# Mutating a minibinder against RecX

The target is the regulatory protein RecX from Idiomarina tyrosinivorans.

Target sequence: MLNFSFIQSLECWSDAMKVSSENVSYQDVFDAATRLLARREHSATELKRKLTLKGWPSALIDEAIANLQQQDWQSDERFLQSYVRQRLAQGDGPLKLAQQVLQNKGVDQQQWQQFLASCEIDWQQQCAEVVRRRFADNVPDSQKAWAKQVRFLQQRGFTQEQIFAVVQRPKNWS

Starting binder sequence: SEEEEEANREAEQAAEYYEERGFSYEEISEILLKMFYETGVEKYLELSYEYYQRYKAEKAAAQ

The predicted pose of the binder on its target:
Amino acid sequence: MLNFSFIQSLECWSDAMKVSSENVSYQDVFDAATRLLARREHSATELKRKLTLKGWPSALIDEAIANLQQQDWQSDERFLQSYVRQRLAQGDGPLKLAQQVLQNKGVDQQQWQQFLASCEIDWQQQCAEVVRRRFADNVPDSQKAWAKQVRFLQQRGFTQEQIFAVVQRPKNWS
Amino acid sequence: SEEEEEANREAEQAAEYYEERGFSYEEISEILLKMFYETGVEKYLELSYEYYQRYKAEKAAAQ
């Protein structure tokens, strides 16, 4: 005959098994997240996107990311510092960089503007270095050469002001 | 070529059109640069740069 003690034991076992199952899934999420962060910095949005693709519930992912933020394993600020340094080394200009940060990495506009205010990127110097790296120290000697450099810098995401300050049209070759 | 000369005339006419309508040198320079990016016609770039230089000179005189 079943008694109240036996019934209570079944309910307690079920609750314990439920908690244990949730803890195992959480640890799997946490471990996956730390492996991603060990390879490089991630924004919280990028990290959540990758973990979601693995199929875990959003609530477990959010809890793991919050814990990683509390432990300083994940930081959007360190992500921006690392990411911006990488994109500058790849020759990106300000328009392309902003597009990547805002669209692809899930950093909001206010956070991005605060980051930019905290660092002083010399965009004209970046533009000059990027064009020199692609075209060496060759000053344009024709309208076609000049136009090619202008278009290249436009494709890298530099502004008109930056481009015209860096790649000026010599009067004597026109 | 006749095609290149026609494209150049069209670029010059576009610049004059915007100037006659009271667009600023900065606005004209930006519009012409966009036309260069869209068409590849190098005259738009040349004119964009000329209007940009006028804008810079105008801005410097206003300081």
């Amino acid at each position: 005959m079943l008694n109240f003690s036996f019934i209570q034991s079944l309910e307690c076992w079920s609750d314990a098994m439920k908690v244990s199952s949730e803890n195992v899934s959480y640890q799997d999420v946490f471990d996956a997240a730390t492996r991603l962060l060990a390879r490089r910095e991630h924004s919280a949005t990028e990290l959540k996107r990758k973990l979601t693709l693995k199929g875990w519930p959003s609530a477990l992912i959010d809890e793991a990311i919050a814990n990683l933020q509390q432990q300083d394993w994940q930081s959007d600020e360190r992500f921006l510092q690392s990411y911006v340094r990488q994109r500058l080394a790849q020759g990106d200009g300000p328009l392309k960089l902003a597009q990547q940060v805002l669209q692809n990495k899930g950093v909001d506009q206010q956070q991005w503007q605060q980051f930019l205010a905290s660092c002083e990127i010399d965009w004209q110097q970046q533009c000059a270095e990027v064009v020199r790296r692609r075209f060496a120290d060759n000053v344009p000697d024709s309208q076609k050469a000049w136009a090619k450099q202008v278009r290249f810098l436009q494709q890298r995401g530099f502004t008109q002001e930056q481009i015209f300050a860096v790649v000026q049209r010599p009067k004597n070759w026109s | 070529s006749e095609e290149e000369e026609e494209a150049n005339r069209e670029a010059e006419q576009a610049a004059e059109y915007y100037e006659e309508r009271g667009f600023s040198y900065e606005e004209i320079s930006e519009i012409l640069l966009k036309m260069f990016y869209e068409t590849g016609v190098e005259k738009y770039l040349e004119l964009s740069y000329e209007y940009y230089q006028r804008y810079k000179a105008e801005k410097a005189a206003a300081q």

Every structure and every verdict on binding here is computed, and none is measured.

## Round 1: p.Leu45Ile

Leu45, in the binder's third helix, rests against the target's Trp146, Ala147, Val150 and Phe164. Replacing it with isoleucine gives a poorer predicted binder, and the parent sequence stays.

The variant has no reliable docked pose. Isoleucine is just as nonpolar as leucine but branches closer to the backbone, so this patch probably cares about shape as well as hydrophobicity.

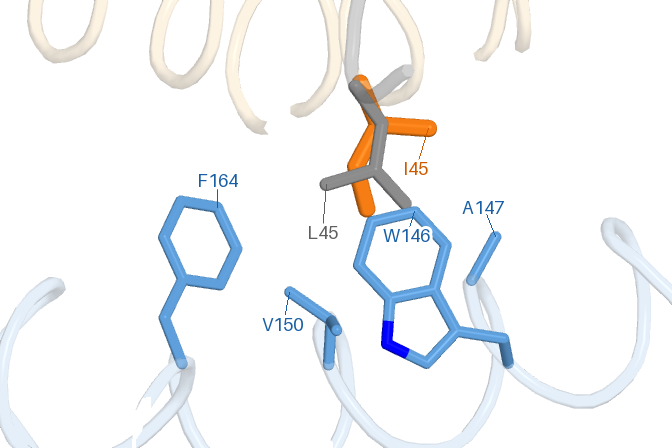
The p.Leu45Ile mutation, with the old side chain in gray, the new one in orange and the target's Trp146, Ala147, Val150 and Phe164 in blue. Each close-up shows one of several predicted models, with close polar atoms joined by dashes; the text counts only contacts that most of the models share.

## Round 2: p.Glu30Phe

Glu30, in the binder's second helix, only grazes the target's Gln160. With phenylalanine here, computed binding is about the same, and the mutation is not kept.

The ring also just brushes Gln160. A large hydrophobic group seems to offer little where it has almost no target surface to cover.

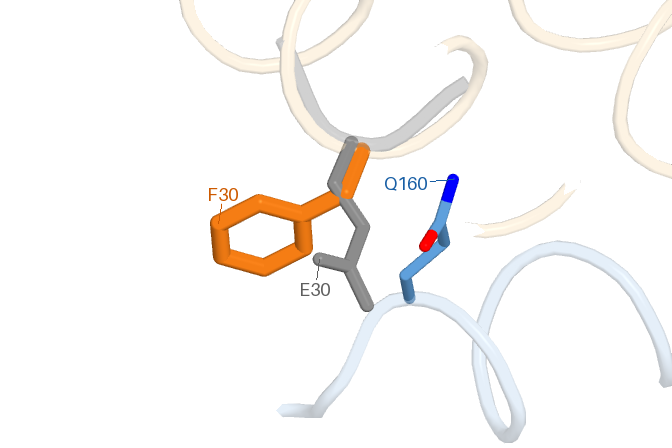
The p.Glu30Phe mutation beside the target's Gln160.

## Round 3: p.Tyr52Leu

The binder's Tyr52, in the third helix, lies against Glu161 and Phe164 of the target. Leucine in its place is disfavored by the calculation and is dropped.

No convincing complex emerges. Leucine keeps nonpolar character but lacks the flat ring, which may be what fits against Phe164.

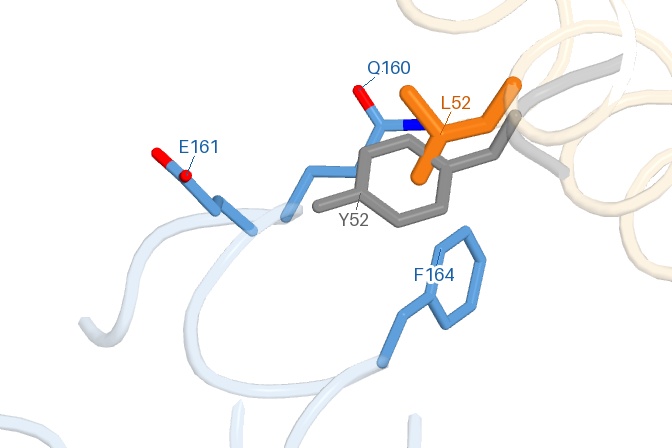
The p.Tyr52Leu mutation with the target's Gln160, Glu161 and Phe164.

## Round 4: p.Tyr49Pro

One helical turn earlier, the binder's Tyr49 contacts the target's Trp146, Phe164 and Arg169. Computed binding goes down sharply when it becomes proline, so tyrosine stays.

The binder's placement becomes uncertain. Proline removes a broad aromatic surface and cannot donate the backbone hydrogen bond a helix needs, and both losses may contribute.

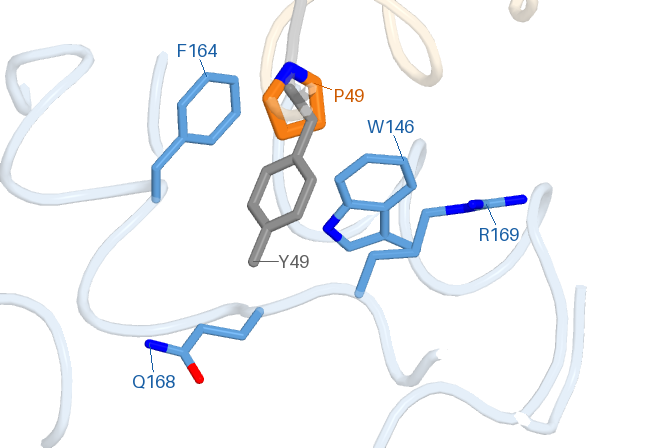
The p.Tyr49Pro variant overlaid on the parent's pose, with the target's Trp146, Phe164, Gln168 and Arg169.

## Round 5: p.Leu45Pro

This mutation puts proline in place of the binder's Leu45, which meets the target's Trp146, Ala147, Val150 and Phe164. The result is a poorer predicted binder and is set aside.

Again there is no dependable pose. Like isoleucine, proline probably cannot reproduce leucine's fit, and it may also distort the helix.

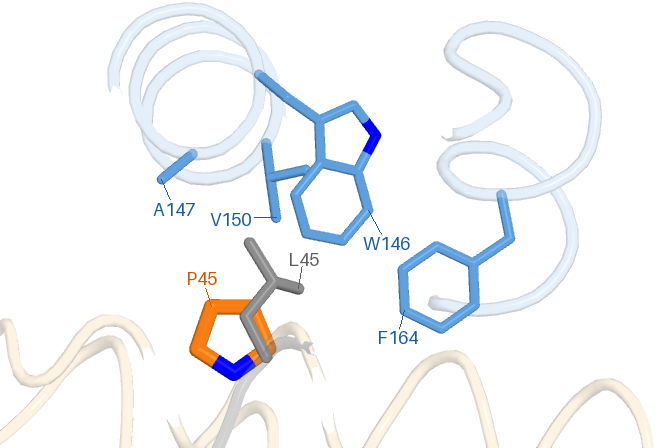
The p.Leu45Pro mutation facing the target's Trp146, Ala147, Val150 and Phe164.

## Round 6: p.Tyr52Glu

Glutamate replaces the binder's Tyr52, whose ring touches the target's Glu161 and Phe164. Computed binding goes down, leaving the parent sequence in place.

The complex is too uncertain to read. A negative charge near Glu161 could be unwelcome, but uncharged leucine also loses ground, so the missing ring is the simpler explanation.

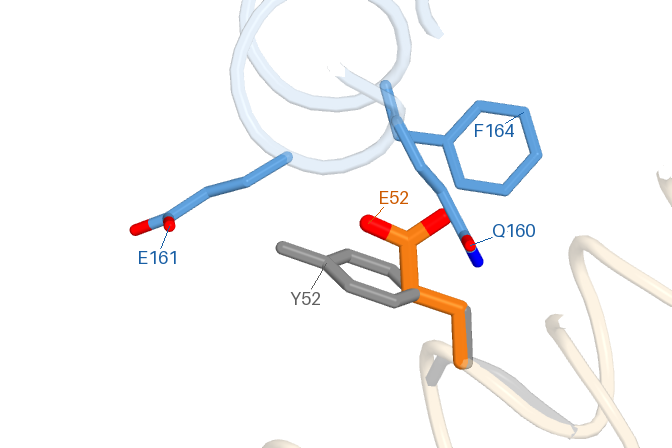
The p.Tyr52Glu variant overlaid on the parent's pose, near the target's Gln160, Glu161 and Phe164.

## Round 7: p.Tyr52Val

The same binder tyrosine, next to the target's Glu161 and Phe164, now becomes valine. The calculation strongly disfavors this mutation, and it is discarded.

No trustworthy pose is found. Valine is short and a weak helix former, so it may both fall short of Phe164 and unsettle the third helix.

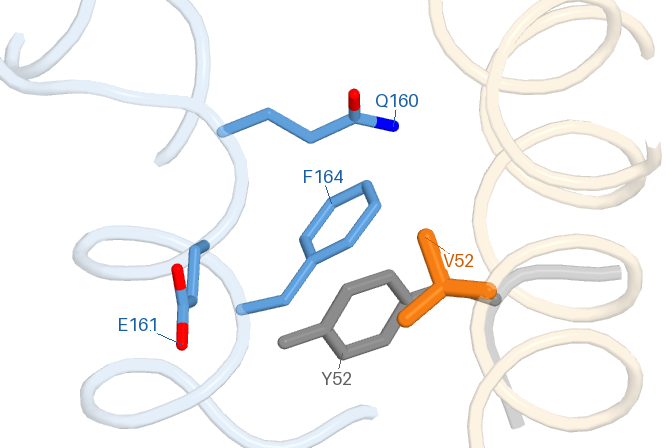
The p.Tyr52Val mutation with the target's Gln160, Glu161 and Phe164.

## Round 8: p.Ser29His, p.Glu42Asp, p.Tyr49Phe and p.Tyr52Glu

In the binder's second helix, Ser29 hydrogen-bonds to the target's Gln160. In the third, Glu42 touches the target's Gln143 and Ala147, with a backbone hydrogen bond to the former, while Tyr49 and Tyr52 share the target's Phe164. Mutating all four gives a much poorer predicted binder, and none is kept.

The variant does not dock convincingly. Because p.Tyr52Glu is already disfavored alone, it plausibly contributes, but the effects of the others cannot be separated.

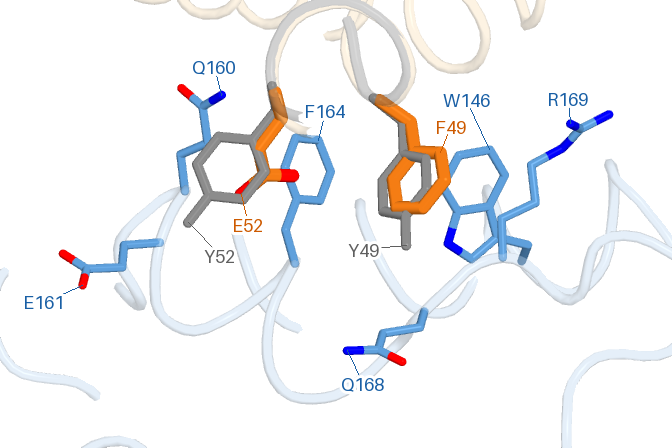
The p.Tyr49Phe and p.Tyr52Glu mutations overlaid on the parent's pose, with the target's Trp146, Gln160, Glu161, Phe164, Gln168 and Arg169.

## Round 9: p.Glu10Arg

Glu10 sits in the binder's first helix and has no consistent contact with the target. With arginine here, computed binding goes up, and the variant becomes the parent sequence.

Arg10 makes no lasting contact either, so the interface does not explain the gain. One possibility is that a positive charge eases repulsion within this glutamate-rich helix.

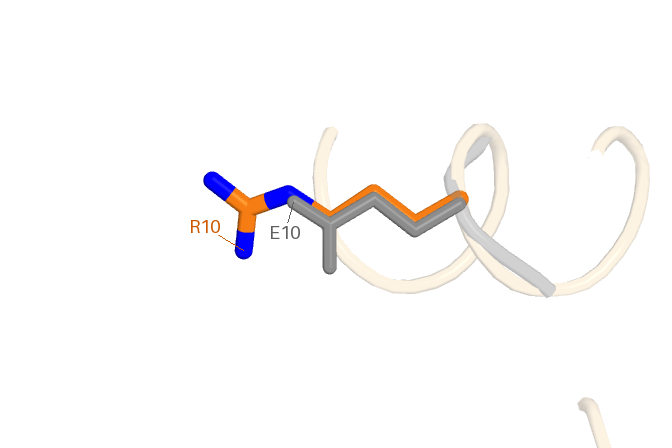
The p.Glu10Arg mutation, with no target residue near enough to be drawn.

## Round 10: p.Tyr52Arg

In the new parent, the binder's Tyr52 leans on the target's Phe164. Substituting arginine makes a poorer predicted binder, which is not carried forward.

Arg52 does reach Phe164 and forms a salt bridge with the target's Glu161. The binder's Ser29 backbone and Ser48 also gain hydrogen bonds to the target's Gln160, and its Glu50 pairs with the target's Arg169. Exposed polar contacts compete with water, and these apparently do not make up for the ring.

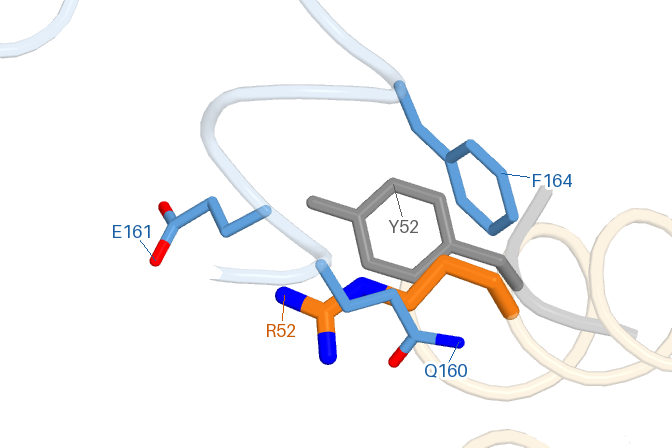
The p.Tyr52Arg mutation with the target's Gln160, Glu161 and Phe164.

## Round 11: p.Glu30Ala, p.Leu33Met, p.Glu38Lys and p.Ser48Phe

Along the binder's second helix, Glu30 grazes the target's Gln160, Leu33 sits against its Gln160 and Phe164, and Glu38 has no regular partner. Ser48, in the third helix, lightly touches the same two target residues. Together the mutations are heavily disfavored by the calculation, and the parent sequence stands.

No reliable pose results. A bulky Phe48 might crowd the interface, but this round cannot assign blame to any single mutation.

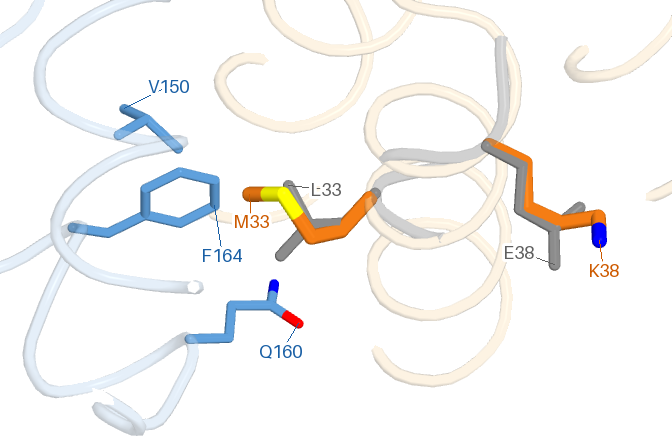
The p.Glu38Lys and p.Leu33Met mutations overlaid on the parent's pose, with the target's Val150, Gln160 and Phe164.

## Round 12: p.Tyr49Arg

Arginine replaces the binder's Tyr49, which contacts the target's Trp146, Phe164 and Arg169. Computed binding goes down, so the mutation is dropped.

Arg49 still touches Trp146 and Phe164 and hydrogen-bonds to the Phe164 backbone, but it loses Arg169. An aromatic ring probably suits this spot better than a flexible positive side chain beside another positive charge.

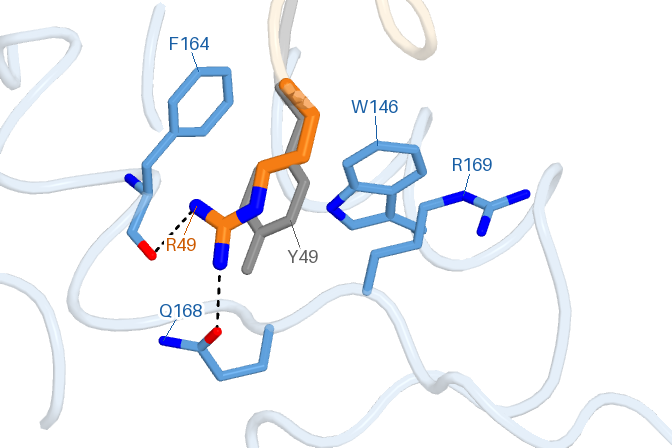
The p.Tyr49Arg mutation among the target's Trp146, Phe164, Gln168 and Arg169.

## Round 13: p.Phe36Asp

Phe36, in the binder's second helix, covers the target's Ala147 and has a backbone hydrogen bond with its Arg151. The aspartate variant is a poorer predicted binder, and phenylalanine stays.

Asp36 forms a salt bridge with Arg151 but leaves Ala147. Elsewhere, the binder's Leu33 and Tyr37 gain the target's Gln154 and Gln155, respectively, while its Glu42 loses the hydrogen bond to Gln143 and its Glu46 loses Arg169. As at position 52, a charge pair seems a poor trade for aromatic packing.

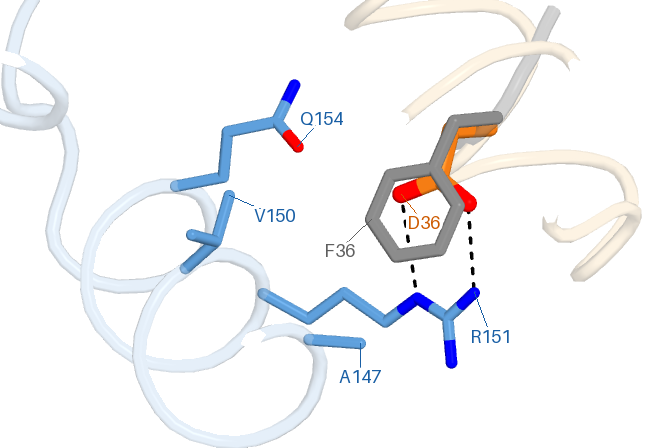
The p.Phe36Asp mutation with the target's Ala147, Val150, Arg151 and Gln154.

## Round 14: p.Leu33Met

The binder's Leu33, against the target's Gln160 and Phe164, becomes methionine with no accompanying mutation. Computed binding goes up substantially, making this the parent sequence.

Met33 keeps both partners, adds the target's Val150, Gln154 and Ile163, and makes a backbone hydrogen bond with Gln154. The binder's Phe36 gains Val150 and Gln154, and its Tyr37 gains Gln155, although the same Glu42 and Glu46 contacts are lost as in round 13. The longer, flexible side chain probably reaches further into the nonpolar surface. Round 11 contains this mutation too, which shows how companions can mask a useful change.

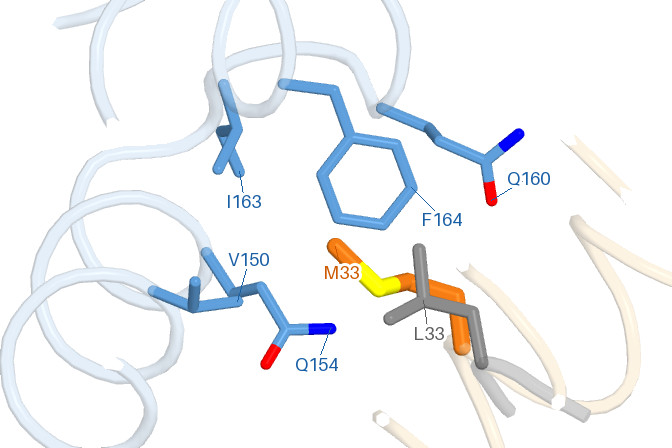
The p.Leu33Met mutation with the target's Val150, Gln154, Gln160, Ile163 and Phe164.

## Round 15: p.Ser29Ala

The binder's Ser29 hydrogen-bonds to the target's Gln160. Changing it to alanine leaves computed binding essentially level, and the parent sequence is retained.

Ala29 only skims Gln160. The hydrogen bond appears dispensable, or alanine's preference for helices may offset its loss.

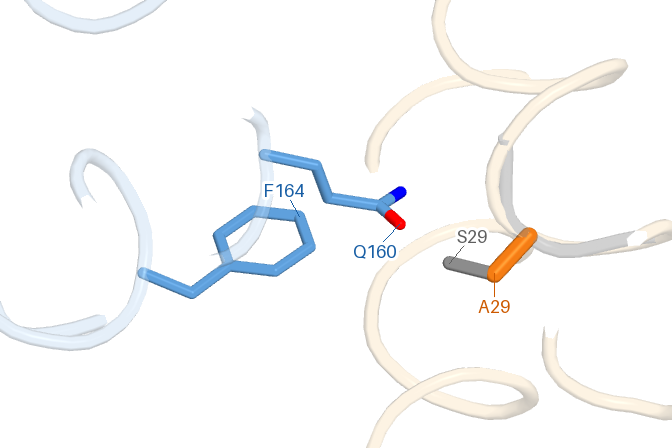
The p.Ser29Ala mutation near the target's Gln160 and Phe164.

## Round 16: p.Ser29Gly, p.Glu42Asp, p.Leu45Phe and p.Glu46Gln

In the parent, the binder's Ser29 and Glu46 hydrogen-bond to the target's Gln160 and Gln143, respectively. Its Glu42 touches the target's Ala147, and its Leu45 occupies the patch around Trp146 and Val150. The combined variant is a far poorer predicted binder and is discarded.

Its docking is unresolved. Phenylalanine may be too large for a site where other replacements of leucine also fare badly, and glycine can loosen a helix, but neither effect is isolated.

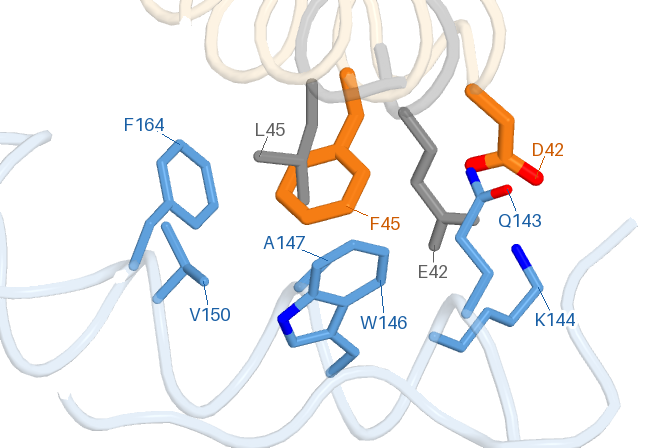
The p.Leu45Phe and p.Glu42Asp mutations with the target's Gln143, Lys144, Trp146, Ala147, Val150 and Phe164.

## Round 17: p.Ser29Ala, p.Met33Leu, p.Glu46Asp and p.Tyr49Trp

The binder's Ser29 and Glu46 hydrogen-bond to the target's Gln160 and Gln143. Its Met33 spans the target surface from Val150 to Phe164, and its Tyr49 meets Trp146, Phe164 and Arg169. This set of mutations is favored by the calculation and becomes the parent sequence.

Trp49 keeps tyrosine's partners and adds the target's Gln168. Asp46 trades Gln143 for the target's Trp173 and Arg169, forming a salt bridge with the arginine, as does the binder's Glu50. Ala29 only grazes Gln160. The restored Leu33 retains Gln154, Gln160 and Phe164 but gives up Val150 and Ile163, and the binder's Phe36 loses Gln154.

The larger ring and the charge pairs plausibly outweigh those losses, though no single mutation can take the credit. Only p.Ser29Ala has been tested alone on the same parent, with little effect.

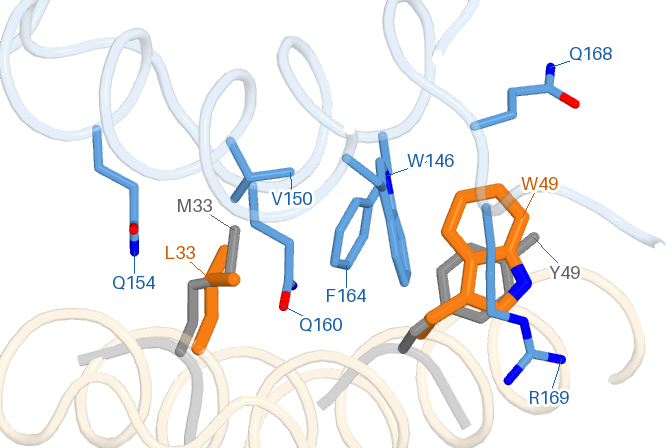
The p.Met33Leu and p.Tyr49Trp mutations with the target's Trp146, Val150, Gln154, Gln160, Phe164, Gln168 and Arg169.

## The resulting design

The round 17 variant is the best overall, a far better predicted binder than the start, with a confidently modelled interface. It carries p.Glu10Arg, p.Ser29Ala, p.Glu46Asp and p.Tyr49Trp, and position 33 is leucine once more.

Final binder sequence: SEEEEEANRRAEQAAEYYEERGFSYEEIAEILLKMFYETGVEKYLDLSWEYYQRYKAEKAAAQ

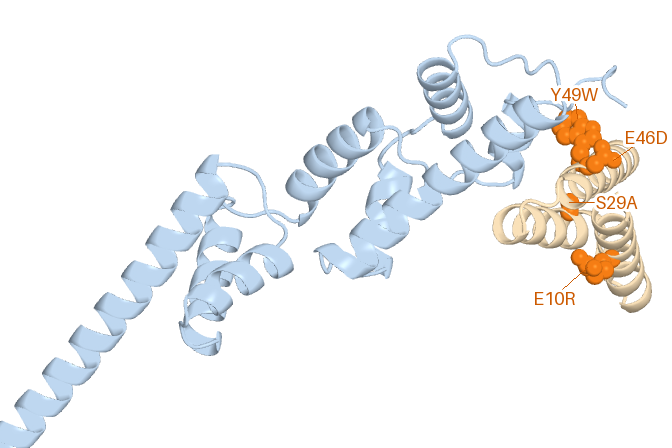
The whole final complex, with the target in pale blue, the binder in pale orange and the side chains that differ from the start as orange spheres.

## What RecX wants from a binder

The predictions favor a binder whose second and third helices cover the target's Trp146, Ala147, Val150 and Phe164 with well-fitted nonpolar side chains. That means leucine at binder position 45, phenylalanine at 36, tyrosine at 52 and a large aromatic residue at 49. At 33, methionine is favored as a single mutation, while leucine serves in the best combination. The binder's Tyr37, never varied, extends the interface over the target's Arg151, Gln154 and Gln155.

At the rim, acidic residues at binder positions 46 and 50 pair with the target's Arg169 in the best model, though their individual worth is untested. Positions 29 and 30 tolerate the single substitutions tried, and arginine at 10 is favored without touching the target.

The calculations argue against proline in the third helix, short branched side chains at 45 or 52, and exchanging an interface aromatic ring for a charge, even when that charge finds a salt bridge.